Nanobody mutants against a Streptococcus AAA family ATPase

This site on a Streptococcus AAA family ATPase posed a problem of mixed chemistry. Nonpolar side chains lay beside exposed backbone and residues of both charges, so a binder had to cover greasy surface while leaving polar groups with partners. All structures and outcomes here were computed, and none was checked by experiment.

Target sequence: MKIQLIGYAGAGKSTLAKKLARYYQIPFCHLDNIQFLPNWKSQSAENFNKILDLFLNNHDSWVIDGNYSKYHFNRRLEEADCIIFMNFPAYLSFFRVLKRYLRYRGHSRPDMAEGCLEKLDWEFIWRILYRGRNKKKRTIFEKICKDYSSKMVILKNQKEIDDFLKQQKIAES

Starting nanobody: QLQLVESGGGLVQAGGSMRLSCAASRNIPIFLWGWHRQAPGKQRELVAKIDVSNTEYADSVKGRFTISRDNTKNTVYLQMNSLKVEDTAVYYCAAVSLGRGGQYWGQGTQVTVSS

Predicted starting complex, target first:
């Protein structure tokens, strides 16, 4: 059983991926954990490919969370039994980020912490609404949807995620 | 071993309607259902697909065909309206399941549309 999760930032992709891996007791790979090293360093392309190739070769079952279209993307999509596309509209991703910010703001932090949060939140919101959803990325996802329609599940909001999880539990019983 | 059993095929006049059903033999988790068809001398094509709440259709059937699912019965349906002679094919249901991984296929049901 091989599940590839793809989608836009702020959609809860890793949360769903972890739940699926736990329910079915299969290996989980979060690609961000390969990409980002200690001390603010990014993983080299060569090492990323080696680590991911080793994971794919050593596991007959997996859940992979992350796009990273430069790294075995065609292989991951071809080998996947199901592709889950987290296609949240930008406004829903924005509201999810805003809810999180307001939730933590209620626990009072020094002015410096507030200033840092404001700058980080603005840059994150900018990525979600503009750069993280540019025409190039949309074109890639549209092509994947066309090429892999027969094995793609599209989730557009939290209700659809919840309904998906309920269906899996009901079908198992 | 999962078996998919199609029903509801047969002969219908052009402009008529027909409903196909496909049931899974076991109660296992099914991520999505699809209907495919293969006309004589042609490649098998995806006709309709349904996941949690999203449906997709081939351009040739949009507005005429409707896919739906009943999770309590592990069944998928294809309602075919305004049938054309070009819709004549063997229709196959498909399911993607996590139980064993991969795609499962039914045996197929013949749909023949007469002029």
């Amino acid at each position: 059983m091989k599940i590839q999760l793809i989608g836009y930032a702020g959609a809860g992709k890793s949360t769903l991926a972890k739940k699926l891996a736990r329910y079915y007791q299969i290996p989980f790979c979060h690609l961000d954990n390969i990409q980002f090293l200690p001390n603010w360093k990014s993983q080299s392309a060569e090492n990323f490919n080696k680590i991911l190739d080793l994971f794919l070769n050593n596991h007959d079952s997996w859940v992979i969370d992350g796009n990273y279209s430069k790294y075995h993307f065609n292989r991951r999509l071809e080998e996947a039994d199901c592709i889950i596309f987290m296609n949240f509209p930008a406004y829903l991703s924005f509201f999810r980020v805003l809810k999180r910010y307001l939730r933590y703001r209620g626990h009072s932090r020094p002015d410096m912490a507030e200033g840092c949060l404001e700058k980080l939140d603005w840059e994150f919101i900018w990525r979600i609404l503009y750069r993280g959803r540019n025409k190039k990325k949309r074109t890639i996802f549209e092509k994947i949807c066309k090429d892999y329609s027969s094995k793609m599940v599209i989730l557009k909001n939290q209700k659809e995620i919840d309904d998906f999880l309920k269906q899996q539990k009901i079908a198992e019983s | 071993q999962l078996q998919l059993v199609e029903s509801g095929g047969g002969l219908v006049q052009a402009g008529g309607s027909m409903r196909l059903s496909c049931a899974a033999s076991r109660n296992i988790p099914i991520f999505l259902w699809g209907w495919h068809r293969q006309a004589p001398g042609k490649q098998r094509e995806l006709v309709a697909k349904i996941d949690v709440s999203n449906t997709e259709y081939a351009d040739s059937v949009k507005g005429r065909f409707t896919i739906s699912r009943d999770n309590t019965k592990n069944t998928v349906y294809l309602q075919m309206n305004s049938l054309k002679v070009e819709d004549t094919a063997v229709y196959y249901c498909a399911a993607v399941s996590l139980g064993r991984g991969g795609q499962y296929w039914g045996q197929g049901t013949q749909v023949t549309v007469s002029s």

Numbering was sequential along each chain and followed no antibody scheme. Each mutant was made from the current lead, initially the starting nanobody.

Changing phenylalanine 31 to glutamine in CDR1 was predicted to be beneficial. The ring had rested against target Ile3, Cys82, Phe164 and Gln168. Glutamine kept contact with Phe164 and Gln168 and hydrogen-bonded to the latter, which may have outweighed the lost nonpolar contact. This mutant became the current lead.

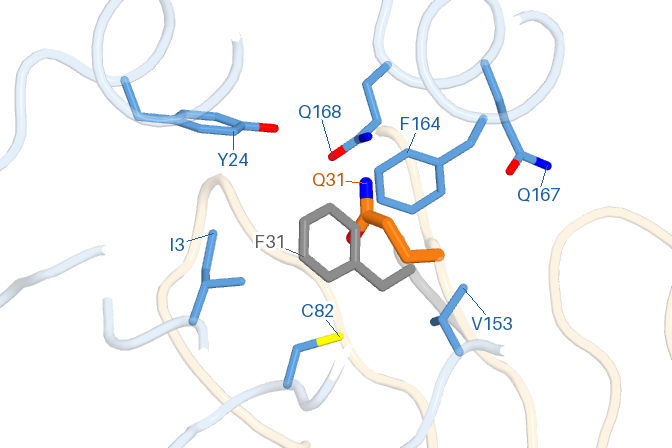
Phenylalanine 31 (gray, old) to glutamine (orange, new), with target residues including Phe164 and Gln168 in blue. These views use one predicted model apiece and draw its polar contacts as dashes; the text goes by what most predictions agree on, which may be fewer bonds.

With isoleucine 30 to asparagine in CDR1, predicted affinity fell. Isoleucine had only grazed target Gln167, and asparagine found no steady partner. The cost may have been indirect, since binder Pro29 left target Gln168 and binder Asn54 lost its hydrogen bond to target Glu160. The mutation was dropped.

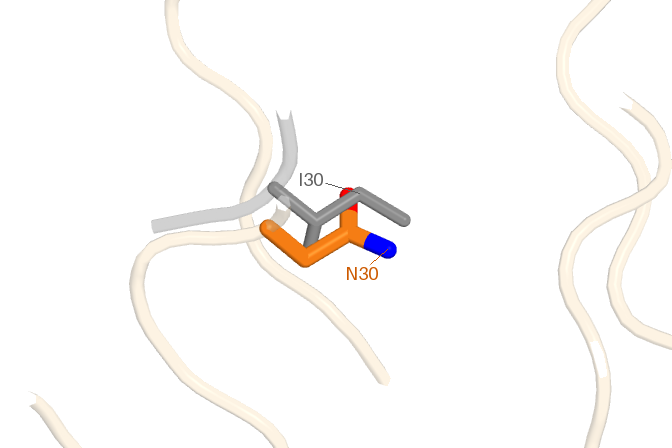
Isoleucine 30 to asparagine, with no target residue near enough to draw.

Valine 52 to alanine in CDR2, with leucine 98 to isoleucine and glycine 99 to aspartate in CDR3, was predicted to be harmful. The smaller Ala52 lost target Phe164, and Asp99 put negative charge near target Glu172, while Ile98 kept leucine's partners. Lost packing or repulsion could have been responsible, and the current lead stayed.

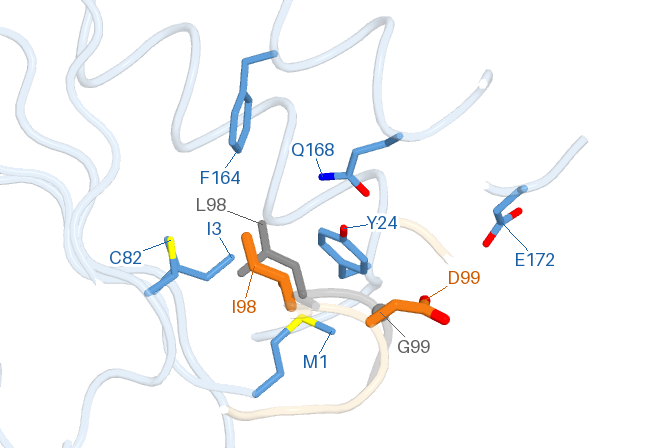
Leucine 98 to isoleucine and glycine 99 to aspartate, with target Ile3, Tyr24 and Glu172.

Together, glutamine 31 to methionine, leucine 32 to glutamine in CDR1 and glycine 101 to isoleucine in CDR3 were predicted to destabilize the complex severely. No reliable binding geometry emerged, and none was kept. Methionine could not reproduce the amide's bonding to target Gln168, and a polar group replaced the leucine lying against target Lys151 and Met152, either of which may have mattered.

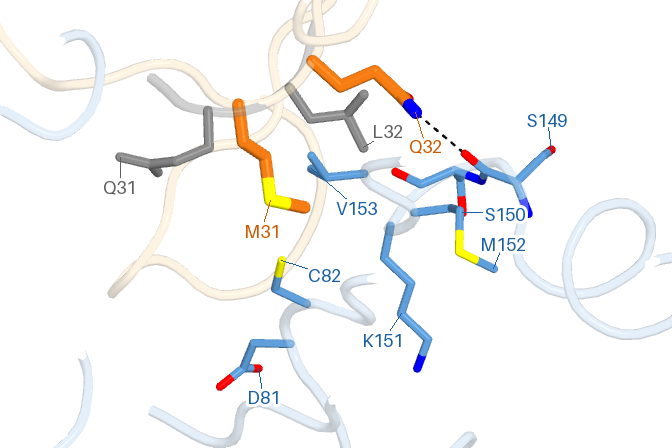
Glutamine 31 to methionine and leucine 32 to glutamine, with target Lys151, Met152 and Val153.

The combination of asparagine 54 to arginine in CDR2, leucine 98 to phenylalanine and glycine 99 to serine was predicted to be neutral. Phe98 extended leucine's nonpolar contacts to target Leu20, Ile84 and Phe164. Arg54 formed a salt bridge with target Glu160, but lost the hydrogen bond to the target's Ile154 backbone and approached its positive Lys156. Gains and losses may have cancelled, and the current lead was retained.

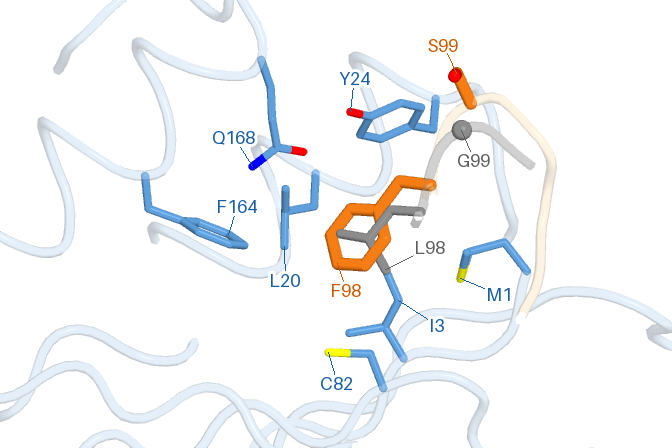
Leucine 98 to phenylalanine and glycine 99 to serine, with target Leu20, Tyr24 and Phe164.

Leucine 32 to tyrosine, aspartate 51 to methionine in CDR2 and valine 96 to aspartate in CDR3 were jointly predicted to be strongly deleterious. The mutant could not be placed with confidence and was set aside. Possible causes included losing the Asp51 hydrogen bond to the target's Ile154 backbone and putting a charge where valine had met target Cys82.

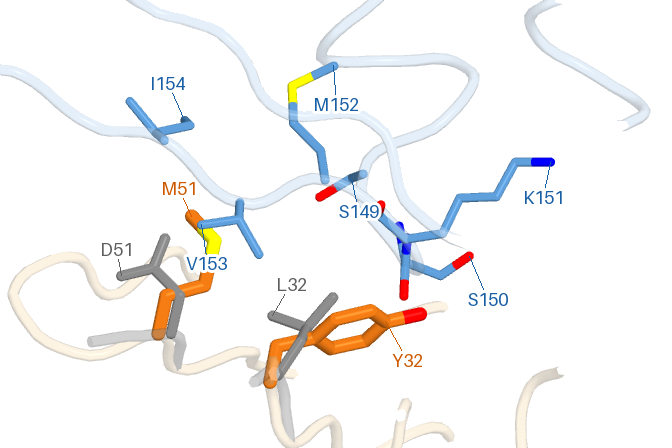
Aspartate 51 to methionine and leucine 32 to tyrosine, overlaid on the earlier pose beside target Ser149 through Ile154.

After isoleucine 30 to leucine, leucine 32 to tyrosine and asparagine 54 to arginine, predicted affinity fell steeply. The binding mode was uncertain, and the current lead stood. Arg54 had appeared in a neutral mutant, so some suspicion fell on the bulky Tyr32 beside target Lys151 and Met152, though its effect was not isolated.

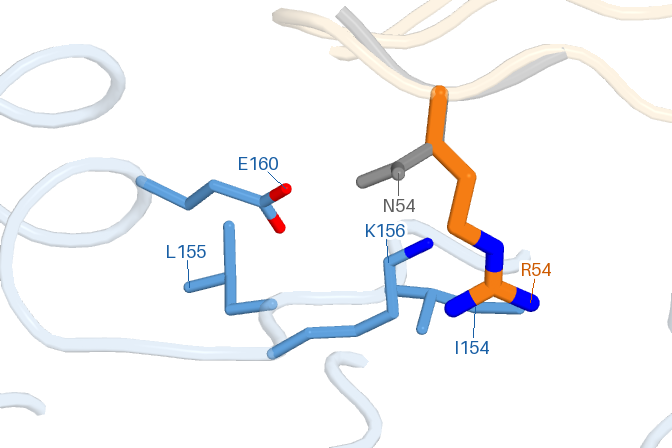
Asparagine 54 to arginine, overlaid on the earlier pose near target Ile154, Lys156 and Glu160.

Valine 96 to isoleucine was predicted to stabilize the complex. Valine had touched target Cys82, whereas isoleucine lay against target Lys151. Its extra carbon plausibly fitted better along the hydrocarbon part of the lysine. This mutant became the current lead.

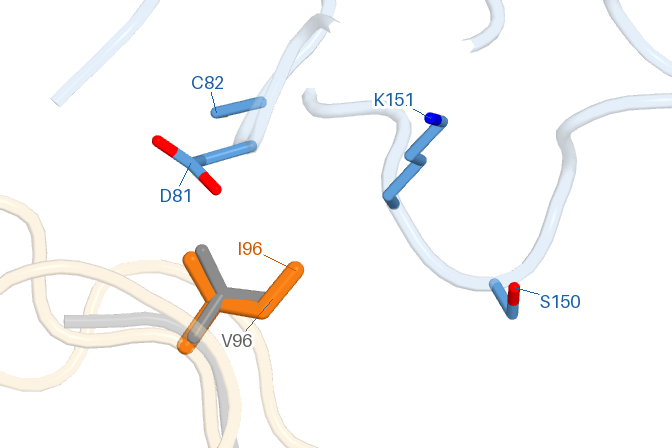
Valine 96 to isoleucine, with target Cys82 and Lys151.

A mutant carrying leucine 32 to histidine, lysine 49 to arginine in CDR2 and leucine 98 to isoleucine was predicted to be very harmful. His32 traded contact with target Lys151 for hydrogen bonds to the target backbone at Ser150 and Met152, and Ile98 additionally reached target Phe164. However, Arg49 lost lysine's bonds to the backbone of target Ser149 and Met152, and binder Glu56 lost its bond to Ser149. The new contacts apparently did not compensate, and the mutant was discarded.

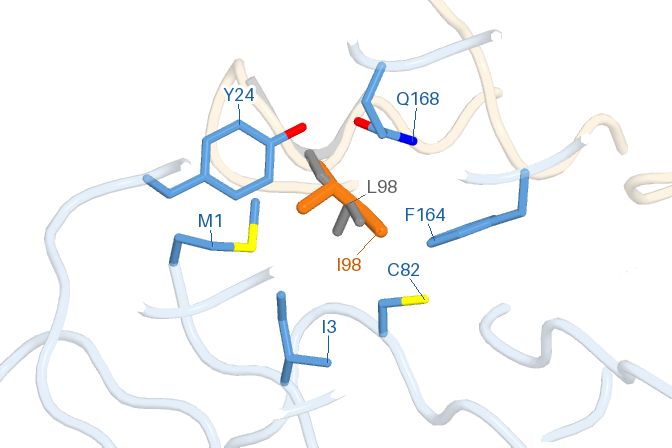
Leucine 98 to isoleucine, with target Ile3, Tyr24 and Phe164.

Isoleucine 30 to asparagine, now alongside Ile96, was predicted to be highly deleterious. It gave no dependable complex and was again dropped. Isoleucine's faint contact with target Gln167 did not explain this, but the side chain may have helped to shape CDR1.

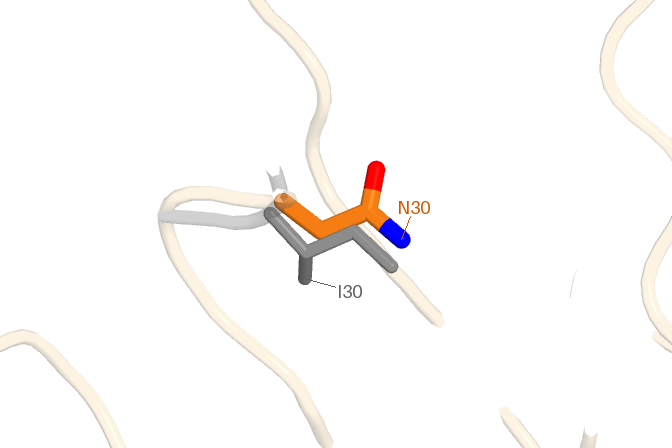
Isoleucine 30 to asparagine, with no target residue within drawing distance.

On mutation of lysine 49 to glutamine, predicted affinity fell sharply. Lysine had hydrogen-bonded to the backbone of target Ser149 and Met152, whereas the mutant had no well-defined placement. A shorter, neutral amide probably could not serve those carbonyls as the ammonium group had. Lys49 stayed.

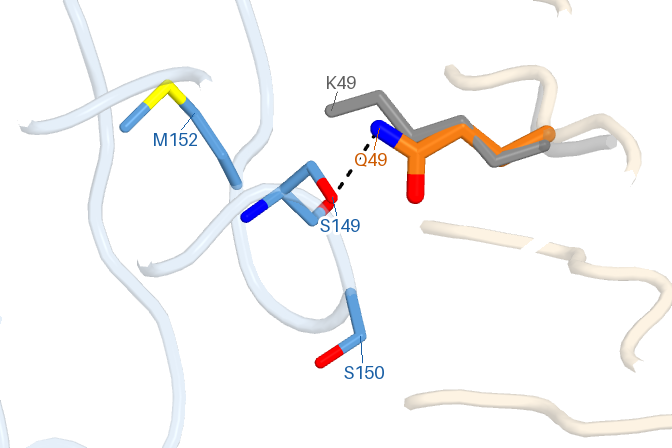
Lysine 49 to glutamine, with target Ser149, Ser150 and Met152.

Glutamate 56 to tyrosine in CDR2, leucine 98 to phenylalanine and glycine 101 to arginine were together predicted to be helpful. Tyr56 leaned on target Ser149 in place of a hydrogen bond. Phe98 kept target Met1, Ile3, Tyr24 and Cys82 and again added Leu20, Ile84 and Phe164, apparently filling the nonpolar pocket more fully. Arg101 met target Met1 and bonded to the backbone of target Tyr24. No single mutation could be credited, and all three entered the current lead.

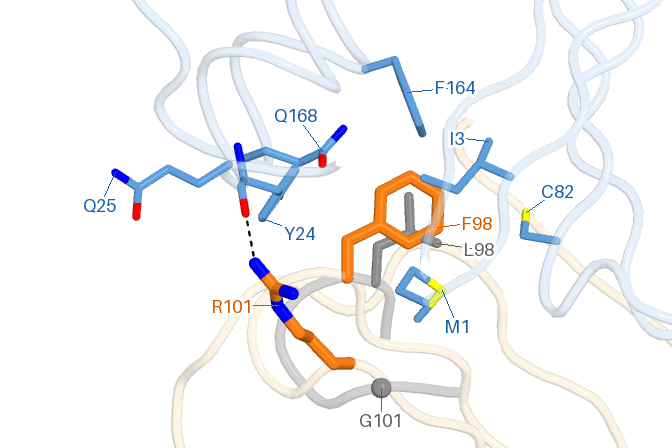
Leucine 98 to phenylalanine and glycine 101 to arginine, with target Met1, Tyr24 and Phe164.

Returning tyrosine 56 to glutamate was predicted to destabilize the complex greatly. The ring against target Ser149 was gone, and no trustworthy arrangement remained. Earlier leads had carried glutamate here, so that contact did not explain the size of the loss. The current lead was unchanged.

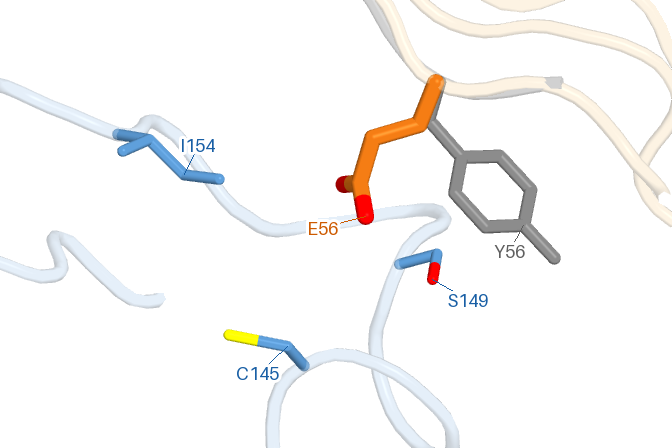
Tyrosine 56 to glutamate, overlaid on the earlier pose near target Cys145, Ser149 and Ile154.

Asparagine 54 to glutamate was predicted to be severely harmful. The neutral amide had hydrogen-bonded to target Lys156, Glu160 and the Ile154 backbone. The mutant's geometry was unresolved, but a carboxylate cannot donate hydrogen bonds and may have been repelled by Glu160. It was not kept.

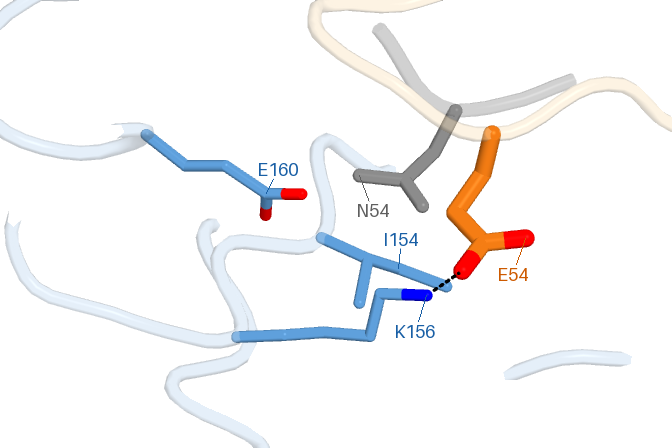
Asparagine 54 to glutamate, with target Ile154, Lys156 and Glu160.

With glutamine 31 to proline, predicted affinity fell. Proline merely brushed target Phe164 and Gln168 and lacked the amide that had bonded to Gln168, a likely cost. Contacts also shifted elsewhere, with binder Arg101 losing its bond to target Tyr24. Gln31 was retained.

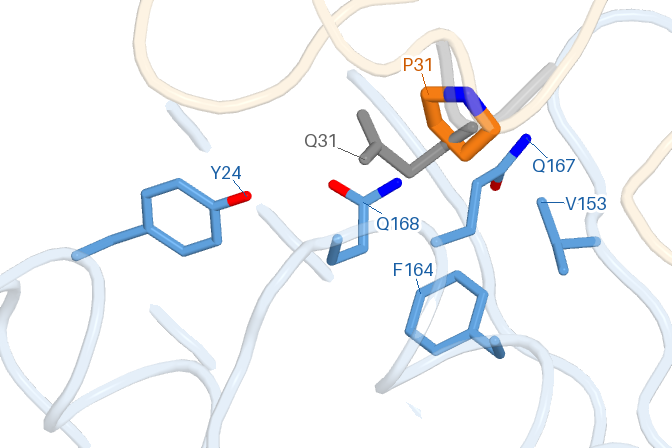
Glutamine 31 to proline, with target Phe164, Gln167 and Gln168.

Combining isoleucine 30 to asparagine, tyrosine 56 to histidine and isoleucine 96 to lysine was predicted to be strongly deleterious. No credible interface emerged, and the set was rejected. Asn30 had been damaging alone and may have sufficed, while Lys96 would also have brought positive charge toward target Lys151.

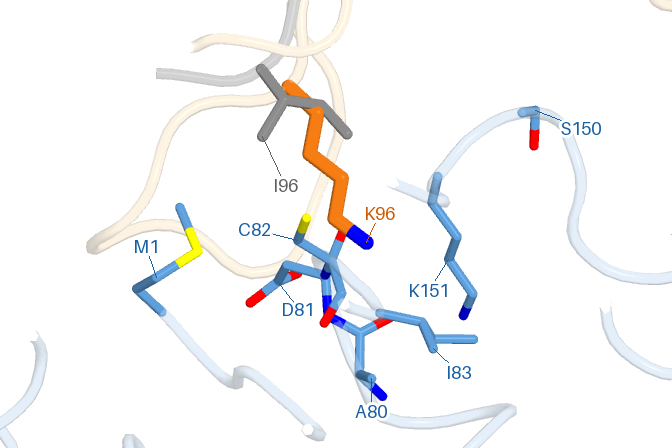
Isoleucine 96 to lysine, overlaid on the earlier pose near target Asp81, Cys82 and Lys151.

With asparagine 54 to histidine, tyrosine 56 to glutamate and arginine 100 to leucine in CDR3, predicted affinity rose. His54 lay against target Ile154, Lys156 and Glu160, keeping a hydrogen bond only to Glu160. Glu56 bonded to target Ser149, and Leu100 skimmed target Met1, where arginine had lacked a steady partner. Binder Gln31 gained a bond to target Gln167, while binder Arg101 left target Met1 and Tyr24. The contacts did not explain why Glu56 was acceptable in this company. The mutant became the current lead.

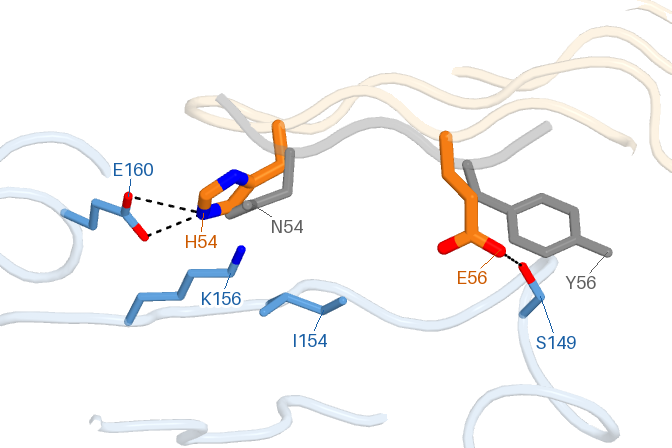
Asparagine 54 to histidine and tyrosine 56 to glutamate, with target Ser149, Ile154, Lys156 and Glu160.

Proline 29 to methionine in CDR1, aspartate 51 to phenylalanine and valine 52 to tyrosine were together predicted to destabilize the complex drastically. Pro29 had met target Gln167 and Gln168, Asp51 had bonded to the target's Ile154 backbone, and Val52 had nestled against target Asp163, Phe164 and Gln167. The mutant could not be positioned reliably, perhaps because adjacent rings crowded this surface, and it was dropped.

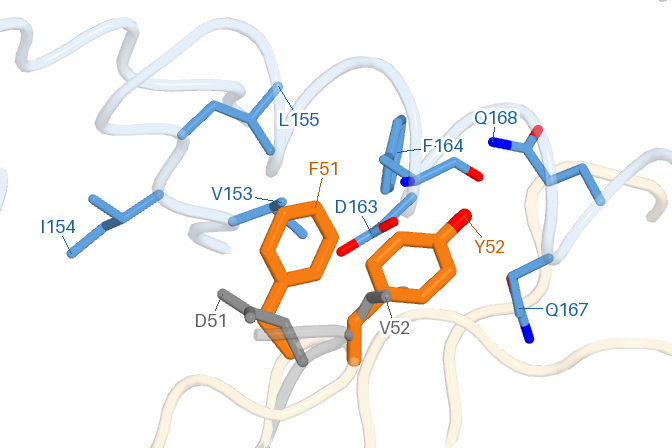
Valine 52 to tyrosine and aspartate 51 to phenylalanine, overlaid on the earlier pose near target Ile154, Asp163 and Phe164.

The best design overall differed from the start by Gln31, His54, Ile96, Phe98, Leu100 and Arg101. It ranked far above the start, with a confidently predicted interface.

Final nanobody: QLQLVESGGGLVQAGGSMRLSCAASRNIPIQLWGWHRQAPGKQRELVAKIDVSHTEYADSVKGRFTISRDNTKNTVYLQMNSLKVEDTAVYYCAAISFGLRGQYWGQGTQVTVSS

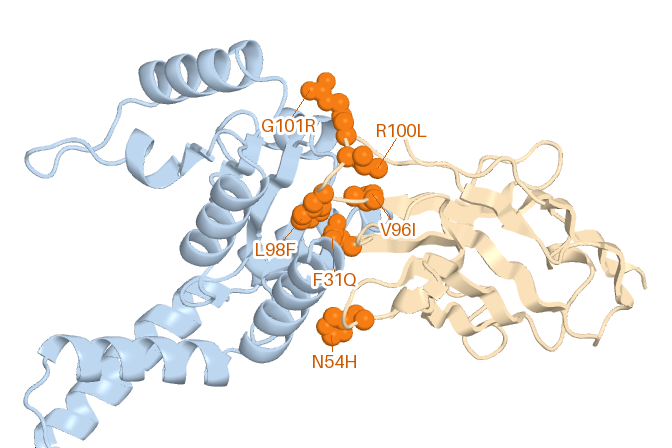
The final complex, with the target pale blue, the binder pale orange and side chains differing from the start as orange spheres.

The predictions favored a binder that paired hydrogen bonds to the target's exposed backbone, through Lys49 and Asp51, with well-fitted nonpolar contacts. Single mutations supported lysine at 49, glutamine at 31 against the target helix, isoleucine at 96 beside target Lys151, and isoleucine over asparagine at 30. Combined mutations suggested, less firmly, phenylalanine at 98 in the nonpolar pocket, aliphatic side chains at 32 and 52, and a donor such as histidine at 54 facing target Glu160. Whether tyrosine or glutamate suited position 56 depended on the other mutations. The predictions disfavored negative charge at 54 and proline at 31, as well as combinations placing charge at 96, aspartate at 99 or bulky side chains at 51 and 52.